# Nanobody replacements against a cnidarian WSC domain-containing protein

Target sequence (possibly one domain of the protein): MRIEDLSVGVEYNSLGCFKDGTPQALPLLLKSFRGNIDWTDMTKIVRACAEIAKERGLPVFGIQYYGECWSGLDAENTYNKYGPSGNCWNGVGKEKTNYVYKI

Starting nanobody: QVQLVESGGGLVQAGDSLRLSCAASGRTSFLFAMAWFRQAPGKEREFVAAILLIFGSTYYADSVRGRFTISKDNAKNTVNLRMNSLKSEDTAIYYCAAGENYVGDGYSKEDYYEYWGQGTQVTVSS

Modelled complex:
């Protein structure tokens, strides 16, 4: 067992802030953290969502409405389909908006 | 697992000022908003004011706008209600409330708030 395997969390990079629409750009709800958000450290939500996405083999995930963790089977090709947005806050999307990450 | 404790209520004369405080304890970093509601005898509980703890935005009922000010203590999750130009119709039990969710513009609704204090009496005599 390597010590590095015990100390490294899921790595991911920001793809940015994107509008959502109907049908959703990231249509698979992985988990909602609403009602259980530490508003003083939003990276907790992002890391938790990244871990779930990696466990499911989904390389792209997004956070919407402050604490909803979304993805999709084709998310690499769909995350930006409604165009960029400024409606994000502190690494997460607000209403109808995804802040998107790639593992 | 949030506890709310109000303080600062009492008997005052019409035209006086009074300051209420609400101290939150427990998992307070998970709170998004805190608010004051009040209930006069024989009436339904009504919204007074709210503050979004991280965003700083404030909301007021029309009946208190311009007279009451809600604010947050930067050092802790303590919220204050400064009440100026008090009137007899401000007589009520004042309740502190706290909620964990962002809900757009729903901060005047009791259903938003998951945690409630025991209340503090404010009596305004003529």
């Amino acid at each position: 067992m390597r010590i590095e395997d015990l100390s490294v969390g899921v790595e991911y990079n920001s793809l940015g802030c994107f509008k959502d629409g109907t049908p959703q750009a990231l249509p698979l709800l992985l988990k909602s953290f609403r009602g259980n958000i530490d508003w003083t450290d939003m990276t907790k939500i992002v890391r938790a969502c990244a871990e779930i996405a990696k466990e499911r083999g989904l390389p792209v995930f997004g956070i919407q409405y402050y604490g909803e963790c979304w993805s999709g089977l084709d998310a690499e090709n769909t995350y930006n389909k409604y165009g960029p947005s400024g409606n994000c806050w502190n690494g997460v999307g607000k209403e109808k908006t995804n802040y998107v990450y790639k593992i | 697992q949030v506890q709310l404790v109000e303080s600062g209520g009492g008997l005052v004369q019409a035209g006086d000022s009074l300051r209420l405080s609400c101290a939150a304890s427990g998992r307070t970093s998970f709170l998004f908003a805190m608010a004051w509601f009040r209930q006069a005898p024989g009436k339904e509980r009504e919204f007074v004011a709210a503050i979004l703890l991280i965003f700083g935005s404030t909301y007021y009922a029309d009946s208190v706008r311009g007279r009451f000010t809600i604010s947050k203590d930067n050092a802790k999750n303590t919220v204050n209600l400064r009440m100026n130009s008090l009137k007899s119709e401000d007589t009520a039990i004042y309740y502190c409330a706290a909620g964990e969710n962002y809900v757009g513009d729903g901060y005047s609704k009791e259903d938003y708030y998951e945690y409630w204090g025991q209340g503090t009496q404010v009596t305004v005599s003529s």

The site lies in the target's loops: the stretch from Arg34 to Thr40, together with Tyr65, Tyr66, Trp89 and Glu95. All three of the nanobody's CDR loops reach it. Numbering runs sequentially along each chain and follows no antibody scheme.

All structures and binding outcomes here are computed rather than measured. Each variant is built on and compared with the reference, the best design up to that point.

## 1. L31D

Binder Leu31, in CDR1, only grazes target Trp39. Given L31D, the variant is expected to fall far short of the reference in binding. The complex can no longer be placed reliably. So light a contact hardly explains this, though a carboxylate may be costly in a nonpolar spot or may disturb the loop.

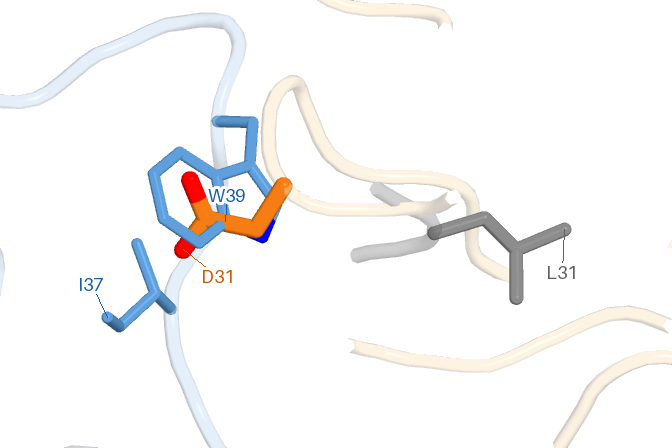
L31D, laid onto the earlier pose, near target Ile37 and Trp39, with the old side chain gray, the new one orange and target residues blue. These views use one predicted model apiece and draw its polar contacts as dashes; the discussion ignores those that don't recur across predictions.

## 2. Y102K

Binder Tyr102, in CDR3, packs against target Tyr65, Tyr66 and Glu95, hydrogen-bonds to Glu95, and makes backbone hydrogen bonds to Arg34 and Tyr65. Following Y102K, predicted affinity drops sharply. No dependable binding geometry emerges. Despite the nearby glutamate, a flexible cation probably fits poorly among the target's rings and beside its Arg34.

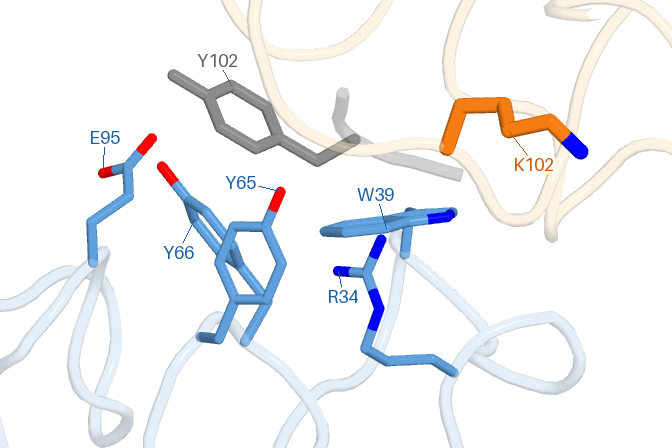
Y102K, laid onto the earlier pose, among target Arg34, Trp39, Tyr65, Tyr66 and Glu95.

## 3. Y102R

The same tyrosine, lying against target Tyr65, Tyr66 and Glu95, now becomes arginine. Predicted affinity is lower than the reference's. Arg102 merely brushes target Arg34, and binder Glu100 loses its backbone hydrogen bond to Trp39. Binder Asn101 gains packing on Gly35, and Val103 on Trp39 and Tyr66, but this apparently does not compensate. Again, positive charge seems unwelcome here.

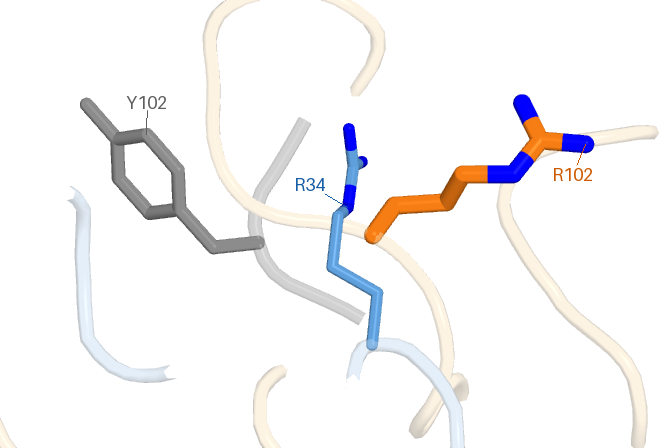
Y102R near target Arg34, with the old binder laid onto the new pose.

## 4. N101D

Binder Asn101, in CDR3, hydrogen-bonds to the backbone of target Gly35. The N101D variant should bind more tightly, and it becomes the reference. Asp101 gives up that bond but packs against Arg34 and Gly35 and forms a salt bridge with Arg34. The shape hardly changes, so charge pairing is the likely gain.

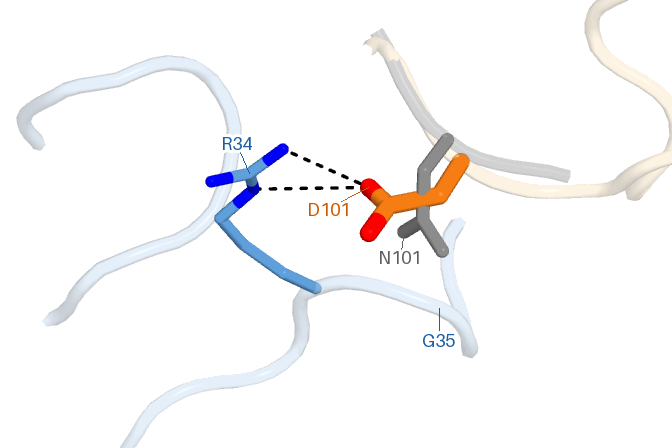
N101D beside target Arg34 and Gly35.

## 5. F30Y

Binder Phe30, in CDR1, rests on target Asn36, Ile37 and Asp38. F30Y against the reference is a predicted tie, so phenylalanine stays. Tyrosine covers the same residues, while binder Tyr102 loses its packing on Glu95. The ring seems to do the work, with room for a hydroxyl but no reward for it.

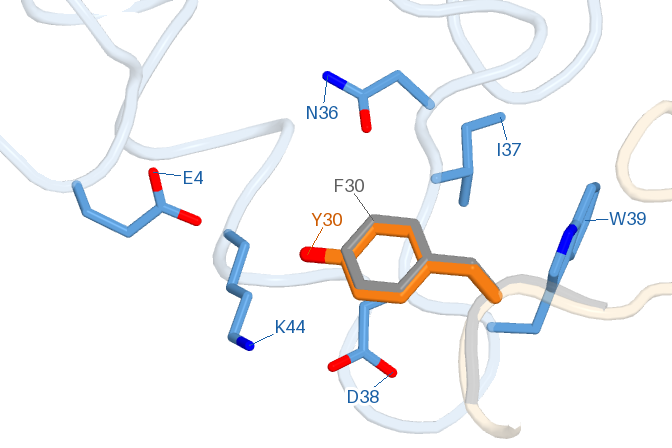
F30Y with nearby target residues, including Asn36, Ile37, Asp38 and Trp39.

## 6. F32Y

Binder Phe32, also in CDR1, packs against target Trp39. In the modelling, F32Y performs far worse than the reference. Tyr32 still meets Trp39, but the backbone hydrogen bond from binder Glu100 to that tryptophan disappears. The hydroxyl may crowd a tight junction between CDR1, CDR3 and the target.

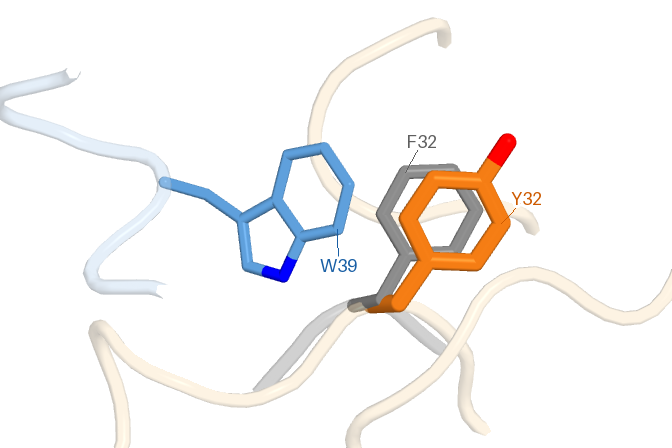
F32Y beside target Trp39.

## 7. Y102A

In the current reference, binder Tyr102 packs against target Trp39, Tyr65, Tyr66 and Glu95, with a hydrogen bond to Glu95 and a backbone one to Arg34. Given Y102A, binding is expected to fall far below the reference. The model finds no convincing placement, suggesting that this version of the binder depends on the tyrosine's contacts.

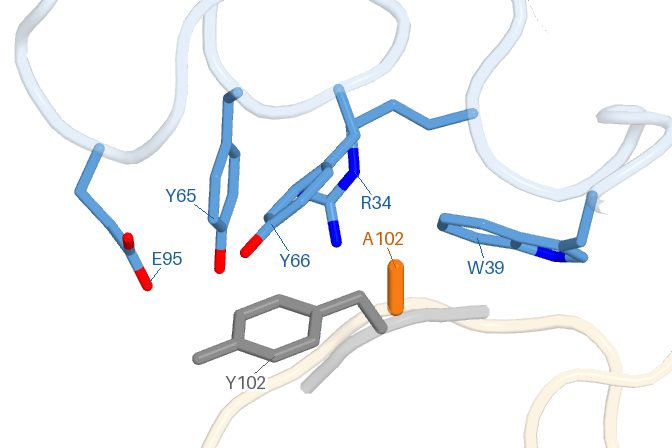
Y102A, laid onto the earlier pose, among target Arg34, Trp39, Tyr65, Tyr66 and Glu95.

## 8. S29K

Binder Ser29, in CDR1, hydrogen-bonds to target Asp38 and pairs backbone to backbone with Trp39. Following S29K, predicted affinity decreases. Lysine keeps the backbone pairing but only packs against Asp38, with no salt bridge, and binder Asp101 loses its packing on Gly35. A short hydroxyl probably meets this aspartate better than a long amine can.

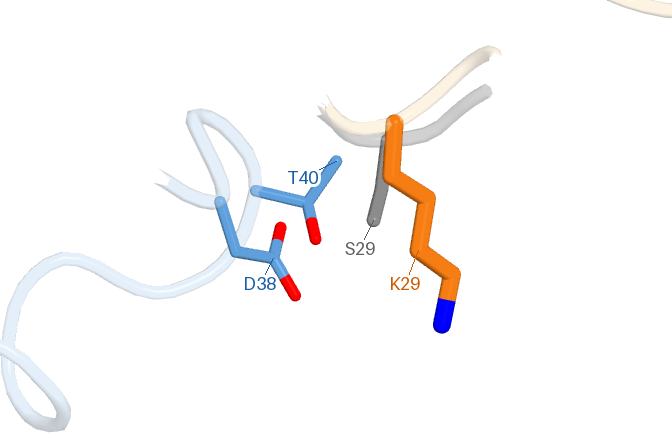
S29K beside target Asp38 and Thr40.

## 9. Y112F

Binder Tyr112, in CDR3, has no persistent contact with the target. With Y112F, computed affinity is lower than the reference's. Phenylalanine makes no lasting contact either, so the interface offers no explanation. The hydroxyl may help hold the loop's shape.

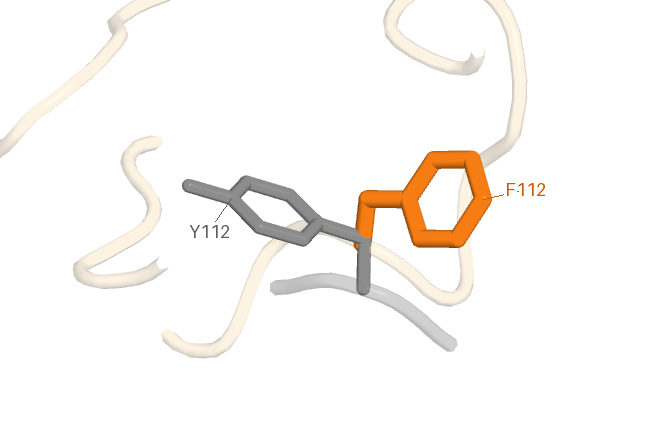
Y112F, with no target residue close enough to draw.

## 10. E100T

Binder Glu100, in CDR3, engages the target through a backbone hydrogen bond to Trp39. The E100T variant should bind more tightly and becomes the reference, carrying N101D with it. Threonine keeps that bond and adds one to the backbone of target Gly35. Its short hydroxyl probably anchors the loop where glutamate's side chain contributed little.

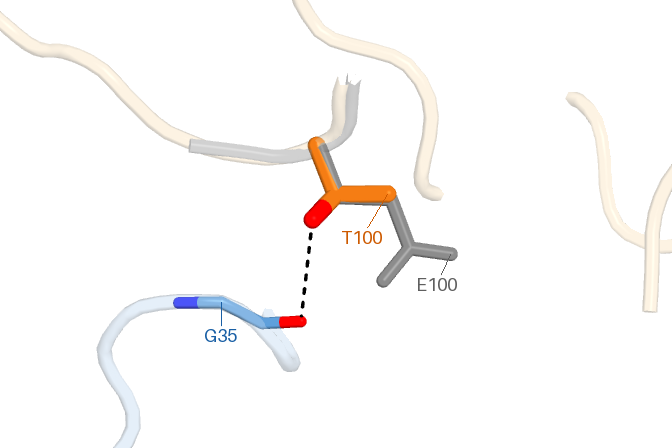
E100T beside target Gly35.

## 11. L52I

Binder Leu52, in CDR2, makes no sustained contact with the target. Between L52I and the reference, the predicted advantage goes to the reference. Isoleucine also stays off the target, and binder Ser29 loses its packing on Thr40. The cause is unclear, though branching nearer the backbone could shift the neighbouring loops.

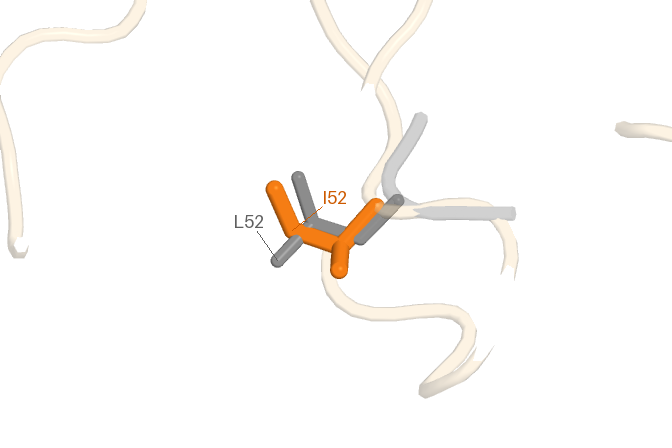
L52I, with no target residue close enough to draw.

## 12. S29T

Binder Ser29 now packs against target Thr40, besides bonding to Asp38 and the Trp39 backbone. S29T performs on par with the reference in the modelling and is not kept. Threonine preserves all these contacts, and binder Thr100 gains packing on Gly35. Together with the lysine result, this points to a preference for a small hydroxyl side chain.

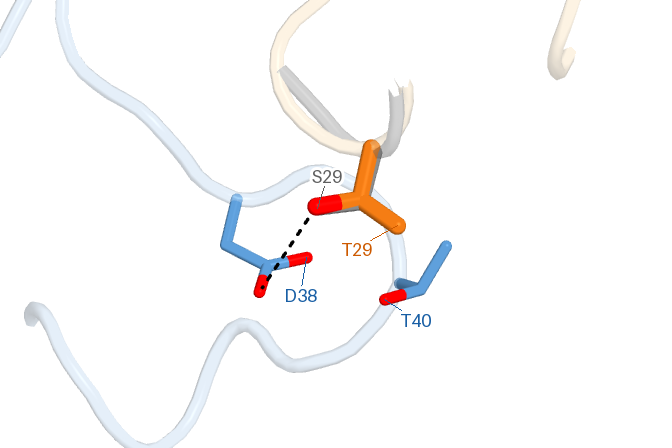
S29T beside target Asp38 and Thr40.

## 13. Y102A

Alanine is tried again, now with Thr100 present. Binder Tyr102 here packs against target Tyr65, Tyr66 and Glu95 and bonds to Glu95 and, through its backbone, Arg34. Given Y102A, the variant is expected to roughly equal the reference, which stays.

Ala102 keeps the Arg34 bond and packs against Trp39 and Tyr66, while binder Phe30 gains a backbone hydrogen bond to Trp39. Only E100T separates this from variant 7, so Thr100's extra anchor may make the ring dispensable.

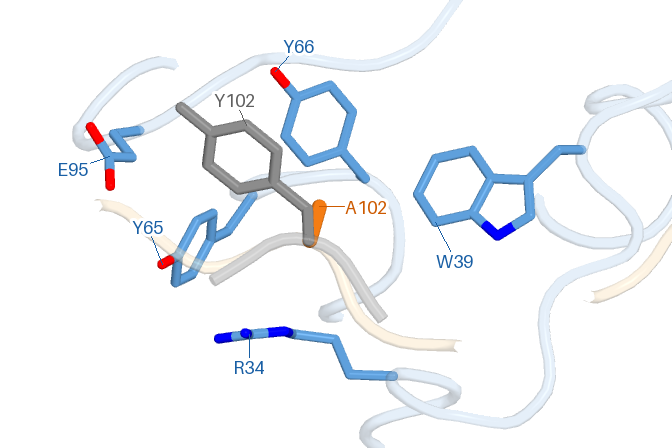
Y102A among target Arg34, Trp39, Tyr65, Tyr66 and Glu95.

## 14. I54V

Binder Ile54, in CDR2, packs against target Trp39 and Trp89. Following I54V, predicted affinity is about maintained, and isoleucine stays. Valine reaches both tryptophans, although binder Ser29 loses its packing on Thr40. Either branched hydrophobic side chain appears sufficient.

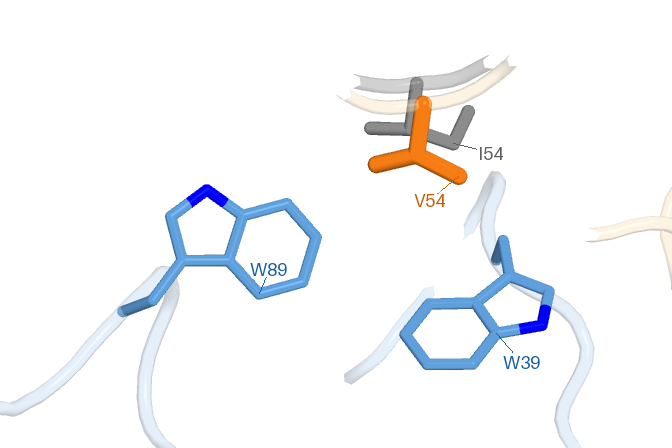
I54V beside target Trp39 and Trp89.

## 15. F32Y

Binder Phe32, still against target Trp39, becomes tyrosine in the Thr100 background. Predicted affinity is far lower than the reference's. This time no trustworthy arrangement of the complex is found. Thr100 does not rescue the replacement, which supports the idea of a snug, nonpolar spot with no room for a hydroxyl.

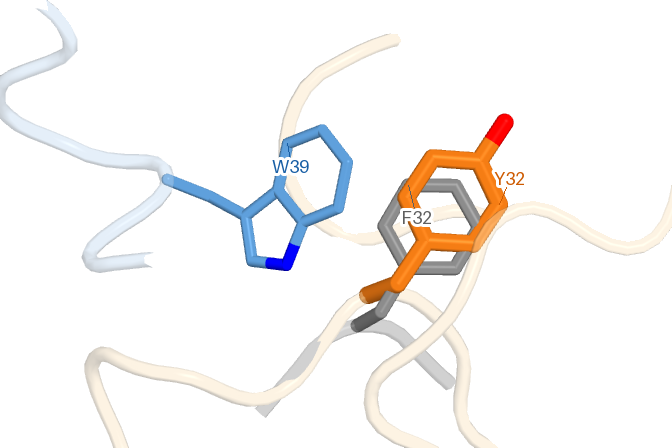
F32Y beside target Trp39.

## 16. Y102L

Binder Tyr102, packed against target Tyr65, Tyr66 and Glu95 and bonded to Glu95 and Arg34, becomes leucine. The Y102L variant should bind less tightly than the reference. Leucine keeps the Arg34 backbone bond and packs against both tyrosines but loses Glu95. Alanine also lost Glu95 and held level, so that cannot be the whole reason. Perhaps leucine neither matches the flat ring nor lets the loop settle as alanine does.

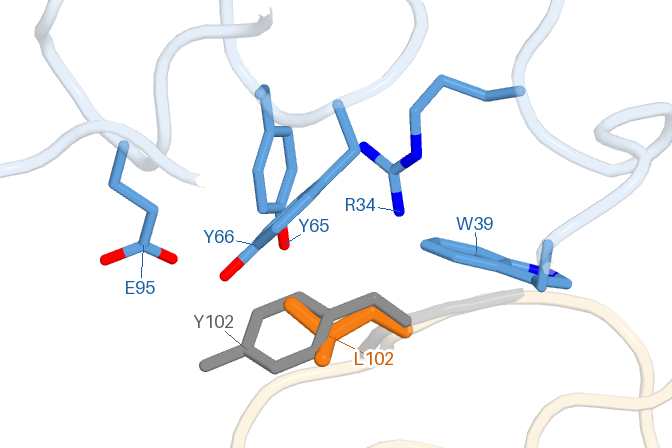
Y102L among target Arg34, Trp39, Tyr65, Tyr66 and Glu95.

## The final design

The best design is variant 10, carrying N101D and E100T. It is predicted to bind far better than the starting nanobody, with a confidently modelled interface.

Final sequence: QVQLVESGGGLVQAGDSLRLSCAASGRTSFLFAMAWFRQAPGKEREFVAAILLIFGSTYYADSVRGRFTISKDNAKNTVNLRMNSLKSEDTAIYYCAAGTDYVGDGYSKEDYYEYWGQGTQVTVSS

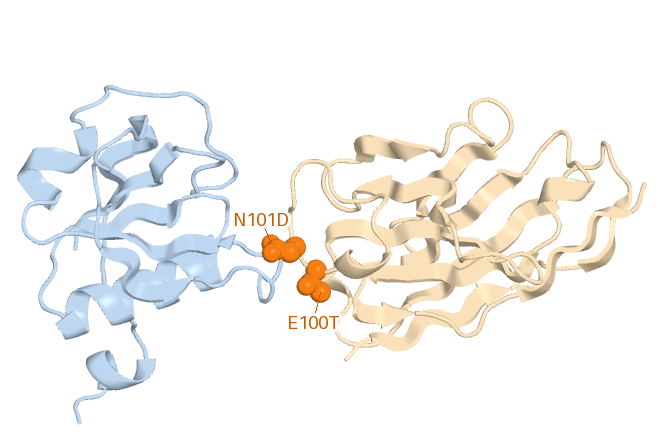
The final complex, target pale blue and binder pale orange, with the replaced side chains Thr100 and Asp101 as orange spheres.

## What this target wants

The predictions favor a binder built around target Trp39, with Phe32 and a branched hydrophobic residue at 54 packed against it, and the backbones of binder residues 29 and 100 hydrogen-bonded to it. Alongside, they favor serine or threonine at 29 for target Asp38, and an aromatic ring at 30 over Asn36 to Asp38. Binder Phe55, never varied, covers Tyr66 and Trp89.

In CDR3, they favor threonine at 100 to reach the target's Gly35 backbone and aspartate at 101 to pair with Arg34. Tyrosine is the safest choice at 102, against Tyr65, Tyr66 and Glu95; alanine matches it only with Thr100 present.

They disfavor lysine at 29, aspartate at 31, tyrosine at 32, and lysine, arginine or leucine at 102. Binder Leu52 and Tyr112 are best left alone, since even conservative replacements at these non-contact positions lower predicted binding.